User: The target is a DUF1801 domain-containing protein from Caulobacteraceae: MTDFAALRDALILRLRRAAPGMRTVGEGEGGVSLTSDWRSPLKPDAPMWFGGVRVGKAYVSYHLMPVYTHPALAAKISPALRRRMQGKSCFNFKAHDEALFDELEALTREGAALYGQPYPGG

The starting binder is a nanobody: QVQLQESGGGLVQPGGSLRLSCIASGRTSSIMDMGWFRQVPGKERTFVSGIYVEVGITYYVNSVKGRFTISRDRAKNTVYLQMNSLKPEDTAVYYCAASTFYSSRIYWGQGTQVTVSS

In silico complex, binder last:
């Protein structure tokens, strides 16, 4: 069994320091989940998920909702980081990669700034 | 715009099951979450269940927890509501709903009747 605890902690550090305004809604050995001040019109008392880190069996995943919701941010994803993507908002890692983690942190900081603004009206 | 079309309503006996489907079309890439509301004549629509479509995080009103399960098929832009152990008080018109990241507007389907009676 590969020990992902150090990888998890490195990714959580990047996530938290890039998005200090987001709230923790789950935390433990399996990772962390963060929410924003944005609210779904369908359930206004439930904050919108921002992102997180999850430990899986085969990899540690980094989730960043802003790359799904903002195509201009998604367009900044490098080819190397895009090869780690699953779906539209999830990045999977089996090992530490300083350059990719630097890129994730920068994307997260920009995403946090976007989500730090009031929920956009139509 | 987003358009929603429900299916799967009908008449069922107490204790029975139904599966509702809702297909989204149009600008589906901007959808944040989808869900189900229900309405009994003379009352306001009330929330039943929702799902954040990209990540699959679900949420429910307490009265349906353990009996109803919401799920999605991202490739088909479809959400499902599996309704088990149905009770007469679940009788209502069920509406599919969606919200987007760019607006406070709620998009609604036309509704599908669910009737639970002997």
């Amino acid at each position: 069994m590969t020990d992902f605890a150090a990888l998890r902690d490195a990714l959580i550090l990047r996530l938290r320091r890039a998005a200090p305004g987001m709230r923790t809604v789950g935390e433990g050995e399996g990772g962390v989940s963060l929410t924003s001040d944005w609210r779904s019109p369908l359930k206004p008392d439930a904050p919108m998920w921002f992102g997180g880190v999850r430990v899986g069996k085969a990899y540690v995943s980094y989730h960043l909702m802003p790359v799904y919701t903002h195509p201009a941010l998604a367009a900044k994803i490098s080819p190397a980081l895009r090869r780690r993507m699953q779906g539209k908002s999830c990045f999977n890692f089996k090992a530490h990669d300083e350059a990719l983690f630097d890129e994730l942190e920068a994307l997260t900081r920009e995403g946090a700034a976007l989500y730090g603004q009031p929920y956009p009206g139509g | 715009q987003v358009q929603l079309q429900e299916s799967g309503g009908g008449l069922v006996q107490p204790g029975g099951s139904l599966r509702l489907s809702c297909i989204a079309s149009g600008r589906t890439s901007s959808i944040m979450d989808m869900g189900w509301f229900r309405q009994v004549p003379g009352k306001e629509r009330t929330f039943v269940s929702g799902i954040y479509v990209e990540v699959g995080i679900t949420y429910y009103v307490n009265s349906v927890k353990g009996r109803f399960t919401i799920s999605r098929d991202r490739a088909k832009n479809t959400v499902y509501l599996q309704m088990n152990s149905l009770k007469p008080e679940d009788t209502a018109v069920y509406y599919c709903a969606a919200s987007t990241f760019y607006s406070s507007r709620i998009y609604w389907g036309q509704g599908t009747q669910v009737t639970v009676s002997s």

Where do they meet?

Reply: The site spans the target's Trp38–Pro44 loop, strand residues Met48 and Trp49, helical residues from Met65 to Ala72, and loops carrying Lys88 and Tyr119. Numbering is sequential along each chain, not by an antibody scheme. All structures and binding outcomes here are computed, not measured.

User: Take I31G/A97R, with the starting nanobody as the baseline. Ile31 in CDR1 makes a backbone hydrogen bond to target Tyr68, and Ala97 in CDR3 grazes target Leu42. Does predicted binding drop?

Reply: Yes, sharply, with no reliable pose. Arginine may crowd Leu42, or glycine may loosen CDR1.

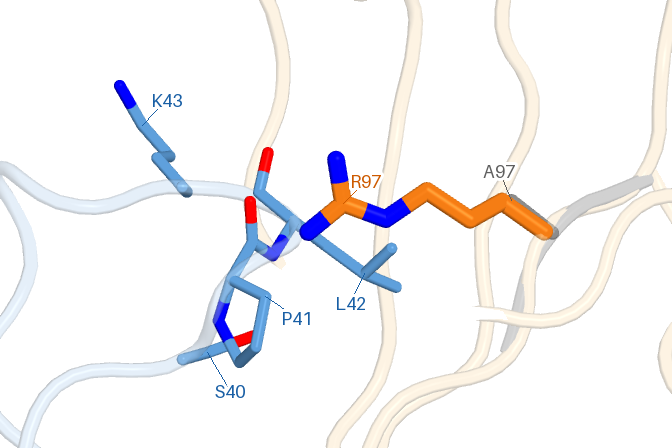
A97R overlaid on the earlier pose near target Pro41 and Leu42, with the old side chain gray, the new orange and target residues blue. Dashes in these pictures mark polar contacts in a single prediction; the discussion ignores those that don't recur across predictions.

User: Would E54G/Y102T be a gain or a loss? Glu54 in CDR2 touches target Tyr68 and Lys88, hydrogen-bonding to the latter's backbone. Tyr102 in CDR3 skims target Pro120 and Gly121.

Reply: A large predicted gain, making this the baseline. Gly54's backbone hydrogen-bonds to Tyr68, while Thr102 has no lasting contact. Binder Tyr52 gains target Ser40 and Tyr68, and binder Ile57 gains target Met65. Glycine may let CDR2 settle closer, though neither edit is isolated.

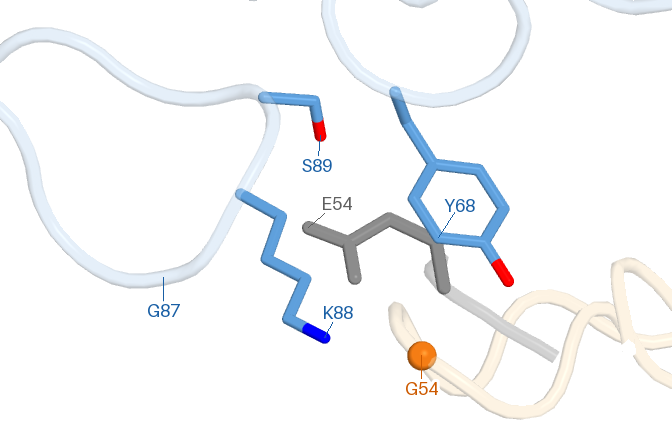
E54G near target Tyr68 and Lys88.

User: Tyr52 in CDR2 lies against target Ser40, Met48, Met65 and Tyr68. Is binding worse or better with Y52M?

Reply: Far worse, as predicted by the model. Methionine keeps only Met48 and Tyr68, suggesting that a broad ring fills this space better.

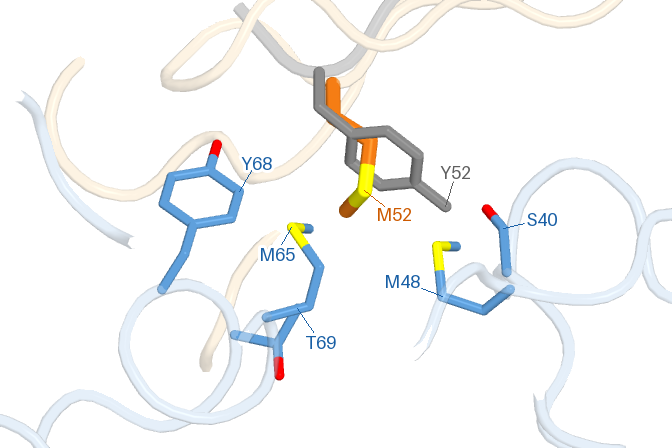
Y52M among target Ser40, Met48, Met65 and Tyr68.

User: Ser99 in CDR3 rests on target Pro41 and Leu42. Should S99A bind worse than the baseline?

Reply: No, predicted binding is about the same, so serine stays. Alanine keeps both contacts, so the hydroxyl seems dispensable.

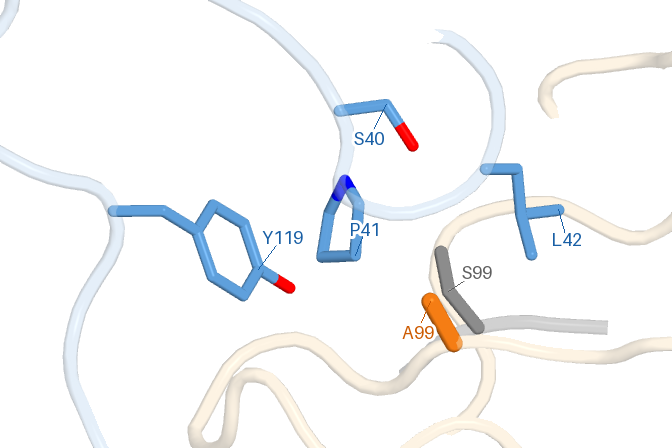
S99A beside target Pro41 and Leu42.

User: Asp33 in CDR1 hydrogen-bonds to target Ser40 and touches Leu42, while Gly54 bonds to target Tyr68. Does D33F/G54S outperform the baseline?

Reply: No, it is predicted to fall far short, and its placement is uncertain. Phenylalanine's side chain cannot make that Ser40 bond, but serine could also strain CDR2.

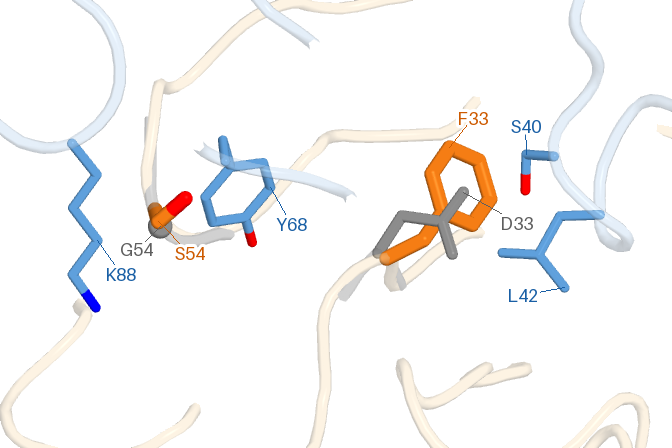
D33F/G54S overlaid on the earlier pose near target Ser40, Leu42 and Tyr68.

User: Judge Y59L, where the CDR2 tyrosine leans on target Lys43. Does binding drop?

Reply: No, it holds steady in the prediction, and tyrosine stays. Leucine still meets Lys43, so a ring seems optional here, although binder Tyr52 loses target Met65.

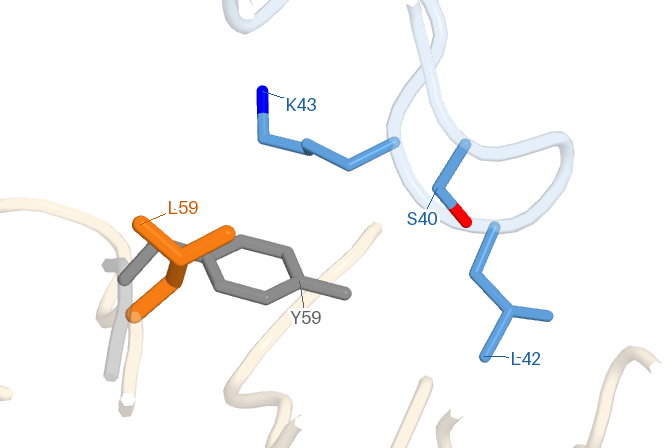
Y59L near target Lys43.

User: Is T28V/D33E/Y52F a gain or a loss? Thr28 in CDR1 has no stable contact, Asp33 holds target Ser40 and Leu42, and Tyr52 meets target Ser40, Met48, Met65 and Tyr68.

Reply: A predicted gain, and all three edits enter the baseline. Val28 remains free, while Glu33 and Phe52 keep their predecessors' partners, including the hydrogen bond from position 33. The contacts don't explain the improvement.

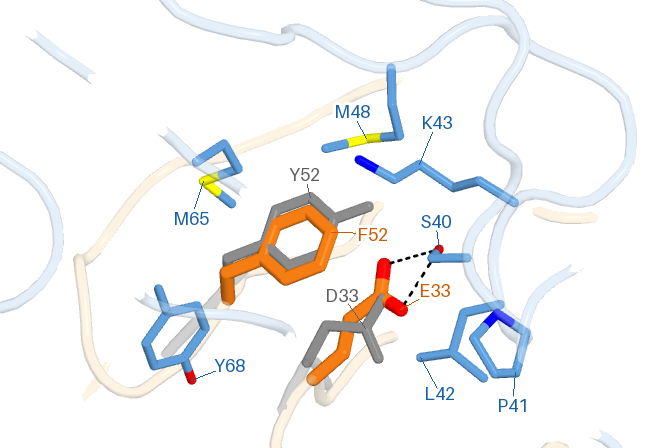
Y52F and D33E near target Ser40, Leu42, Met48, Met65 and Tyr68.

User: Gly54 has its backbone bond to target Tyr68, and Ser103 in CDR3 brushes target Pro41 and Tyr119–Gly122. Is G54H/S103R worse or better?

Reply: Far worse in the model. His54 keeps the bond and leans on Tyr68 and Lys88, while Arg103 reaches target His70 and Tyr119. However, binder Phe52 loses Ser40 and binder Ser99 loses Leu42. Either larger side chain might shift the fit.

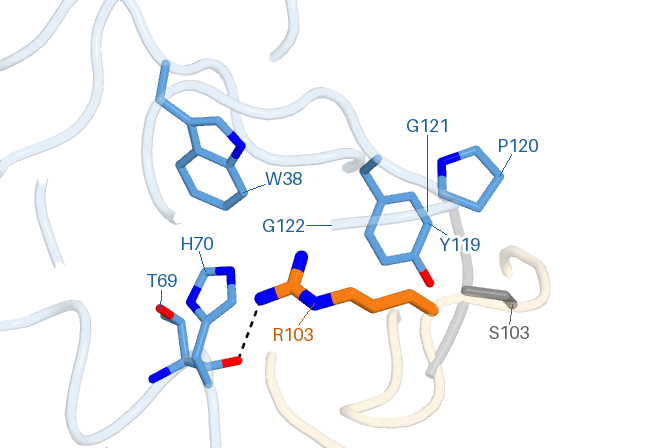
S103R near target His70 and Tyr119.

User: Val53 in CDR2 only grazes target Tyr68. Should we expect weaker binding from V53P?

Reply: No, the prediction is about level, so valine stays. Proline also just grazes Tyr68, and the loop apparently tolerates its rigidity.

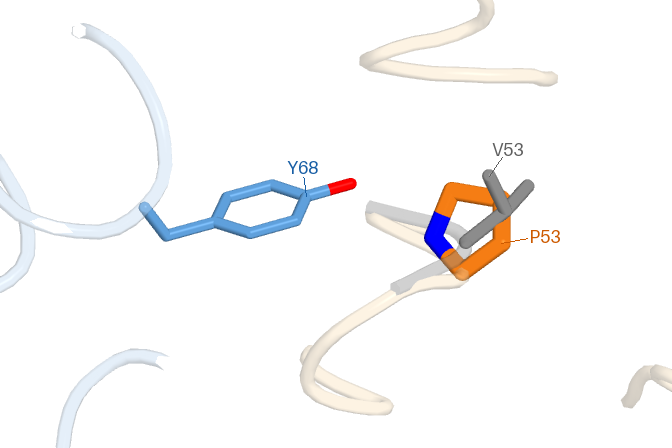
V53P beside target Tyr68.

User: Thr102 makes no lasting contact. Does restoring tyrosine with T102Y outperform the baseline?

Reply: Yes, it is predicted to, and it carries forward. Tyr102 lies against target His70, Pro71 and Pro120, hydrogen-bonds to Ala72's backbone, and bonds through its own backbone to Tyr119. The ring probably spans a gap threonine cannot. This also hints that E54G drove the earlier paired gain.

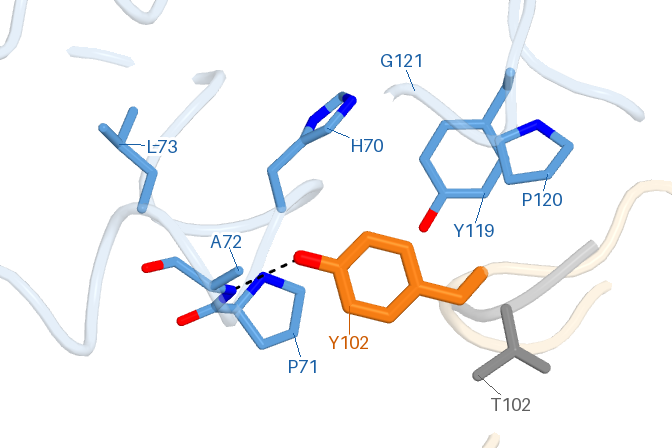
T102Y near target His70, Pro71, Ala72, Tyr119 and Pro120.

User: Judge E33K/V55F/Y59L. Glu33 bonds to target Ser40 and touches Leu42, Val55 in CDR2 contacts target Met65 and Tyr68, and Tyr59 meets target Lys43. Does binding drop?

Reply: Yes, predicted binding drops steeply, with no dependable pose. Y59L alone was neutral earlier, so the charge reversal at 33 and the bulk at 55 are likelier causes.

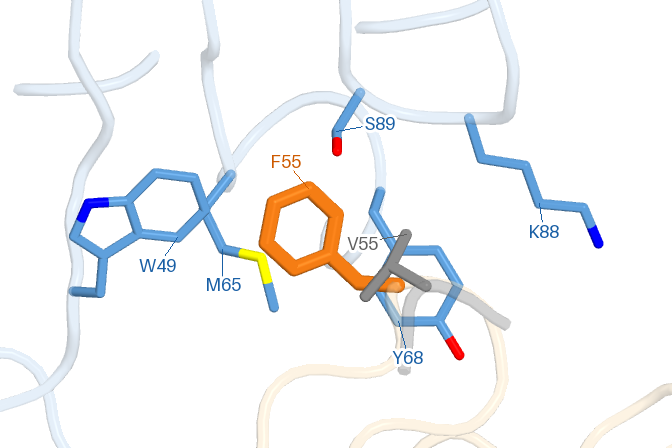
V55F overlaid on the earlier pose near target Trp49, Met65 and Tyr68.

User: Ile106 in CDR3 touches target Leu42. Would I106V be a gain or a loss?

Reply: A predicted gain, and the new baseline. Valine contacts both Pro41 and Leu42, perhaps because a shorter side chain lets that loop nestle in. The gain comes despite binder Phe101 losing target Thr69, and binder Tyr102 losing His70 and Pro120.

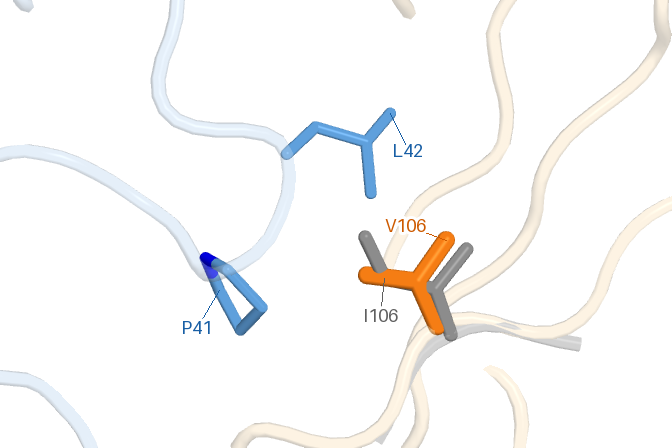
I106V beside target Pro41 and Leu42.

User: Phe101 in CDR3 sits against target Tyr68 and Pro71. Is F101L worse or better?

Reply: Worse, by the prediction. Leucine keeps Pro71 but trades Tyr68 for Thr69. A flat ring probably suits those tyrosine and proline rings better.

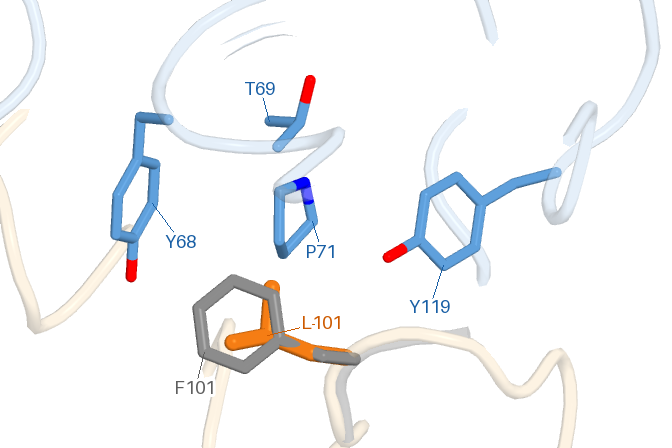
F101L near target Tyr68, Thr69 and Pro71.

User: Phe52 now contacts target Ser40, Met48, Met65, Tyr68 and Thr69. Should F52Y bind worse than the baseline?

Reply: Yes, it is predicted to. Tyrosine gains a hydrogen bond to Ser40 but loses Thr69, and binder Arg74 comes near the like-charged target Lys88. Burying a hydroxyl in this largely nonpolar spot may cost more than the bond returns.

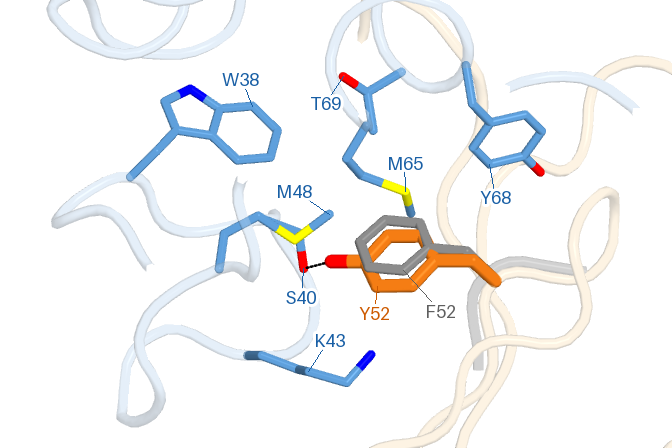
F52Y among target Ser40, Met48, Met65, Tyr68 and Thr69.

User: Gly35 in CDR1 scarcely meets target Leu42, while Val55 contacts target Met65, Tyr68 and Lys88. Does G35Y/V55L outperform the baseline?

Reply: No, predicted binding is much weaker, and the pose is unresolved. Both edits add bulk, so crowding at either position is plausible.

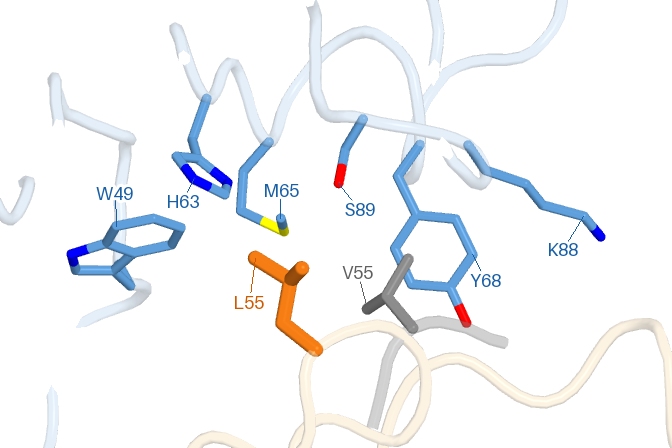
V55L overlaid on the earlier pose near target Met65, Tyr68 and Lys88.

User: Judge S99R, with Ser99 now touching target Pro41. Does binding drop?

Reply: Yes, heavily in the prediction. Arginine reaches target Trp38, Pro41 and Leu42, but binder Met32 loses Pro41 and Tyr119, and binder Phe52 loses Ser40. Since alanine was tolerated, the long, charged side chain probably pushes its neighbors off the target.

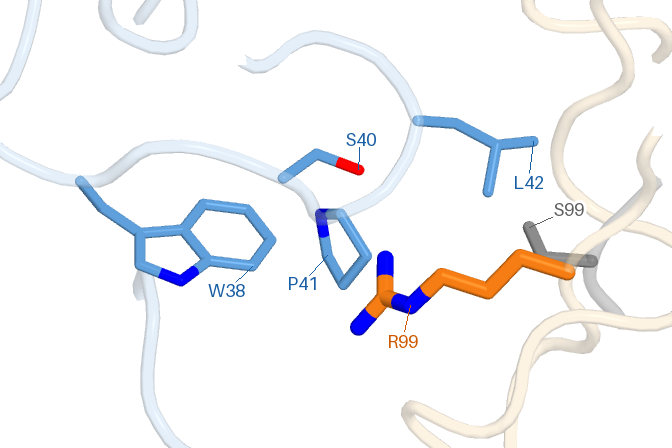
S99R near target Trp38, Pro41 and Leu42.

User: Which design comes out best, and what does this target want?

Reply: The best carries T28V/D33E/Y52F/E54G/I106V, with a confidently modeled interface and predicted binding far above the start: QVQLQESGGGLVQPGGSLRLSCIASGRVSSIMEMGWFRQVPGKERTFVSGIFVGVGITYYVNSVKGRFTISRDRAKNTVYLQMNSLKPEDTAVYYCAASTFYSSRVYWGQGTQVTVSS

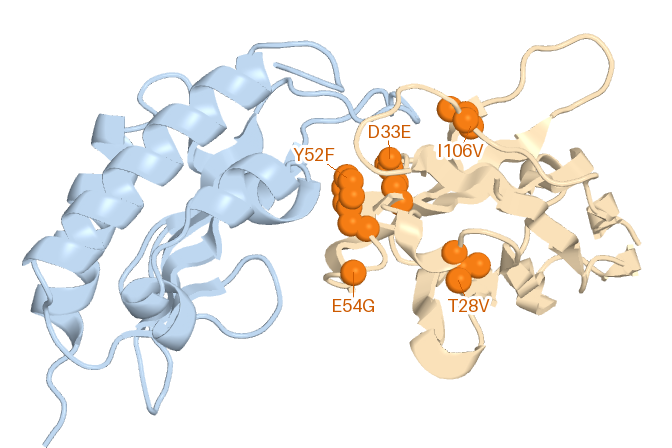
The final complex, with the target pale blue, the binder pale orange and side chains that differ from the start as orange spheres.

The predictions favor a close, largely nonpolar fit. Around target Met48, Met65 and Tyr68, they prefer binder phenylalanine at 52 over tyrosine, with methionine poorer than tyrosine. Gly54 and Val55 accompany it in the best designs. Near target Pro71, they favor aromatic rings: Phe101 and Tyr102.

Against the target's Ser40–Leu42 stretch, they favor serine or alanine at binder position 99, valine at 106, and apparently an acidic hydrogen-bond acceptor at 33. Positions 53 and 59 tolerate the substitutions tried.

They argue against arginine at 99 and, less certainly because those edits came in combinations, against added bulk at 35, 54, 55, 97 and 103, glycine at 31, or phenylalanine or lysine at 33.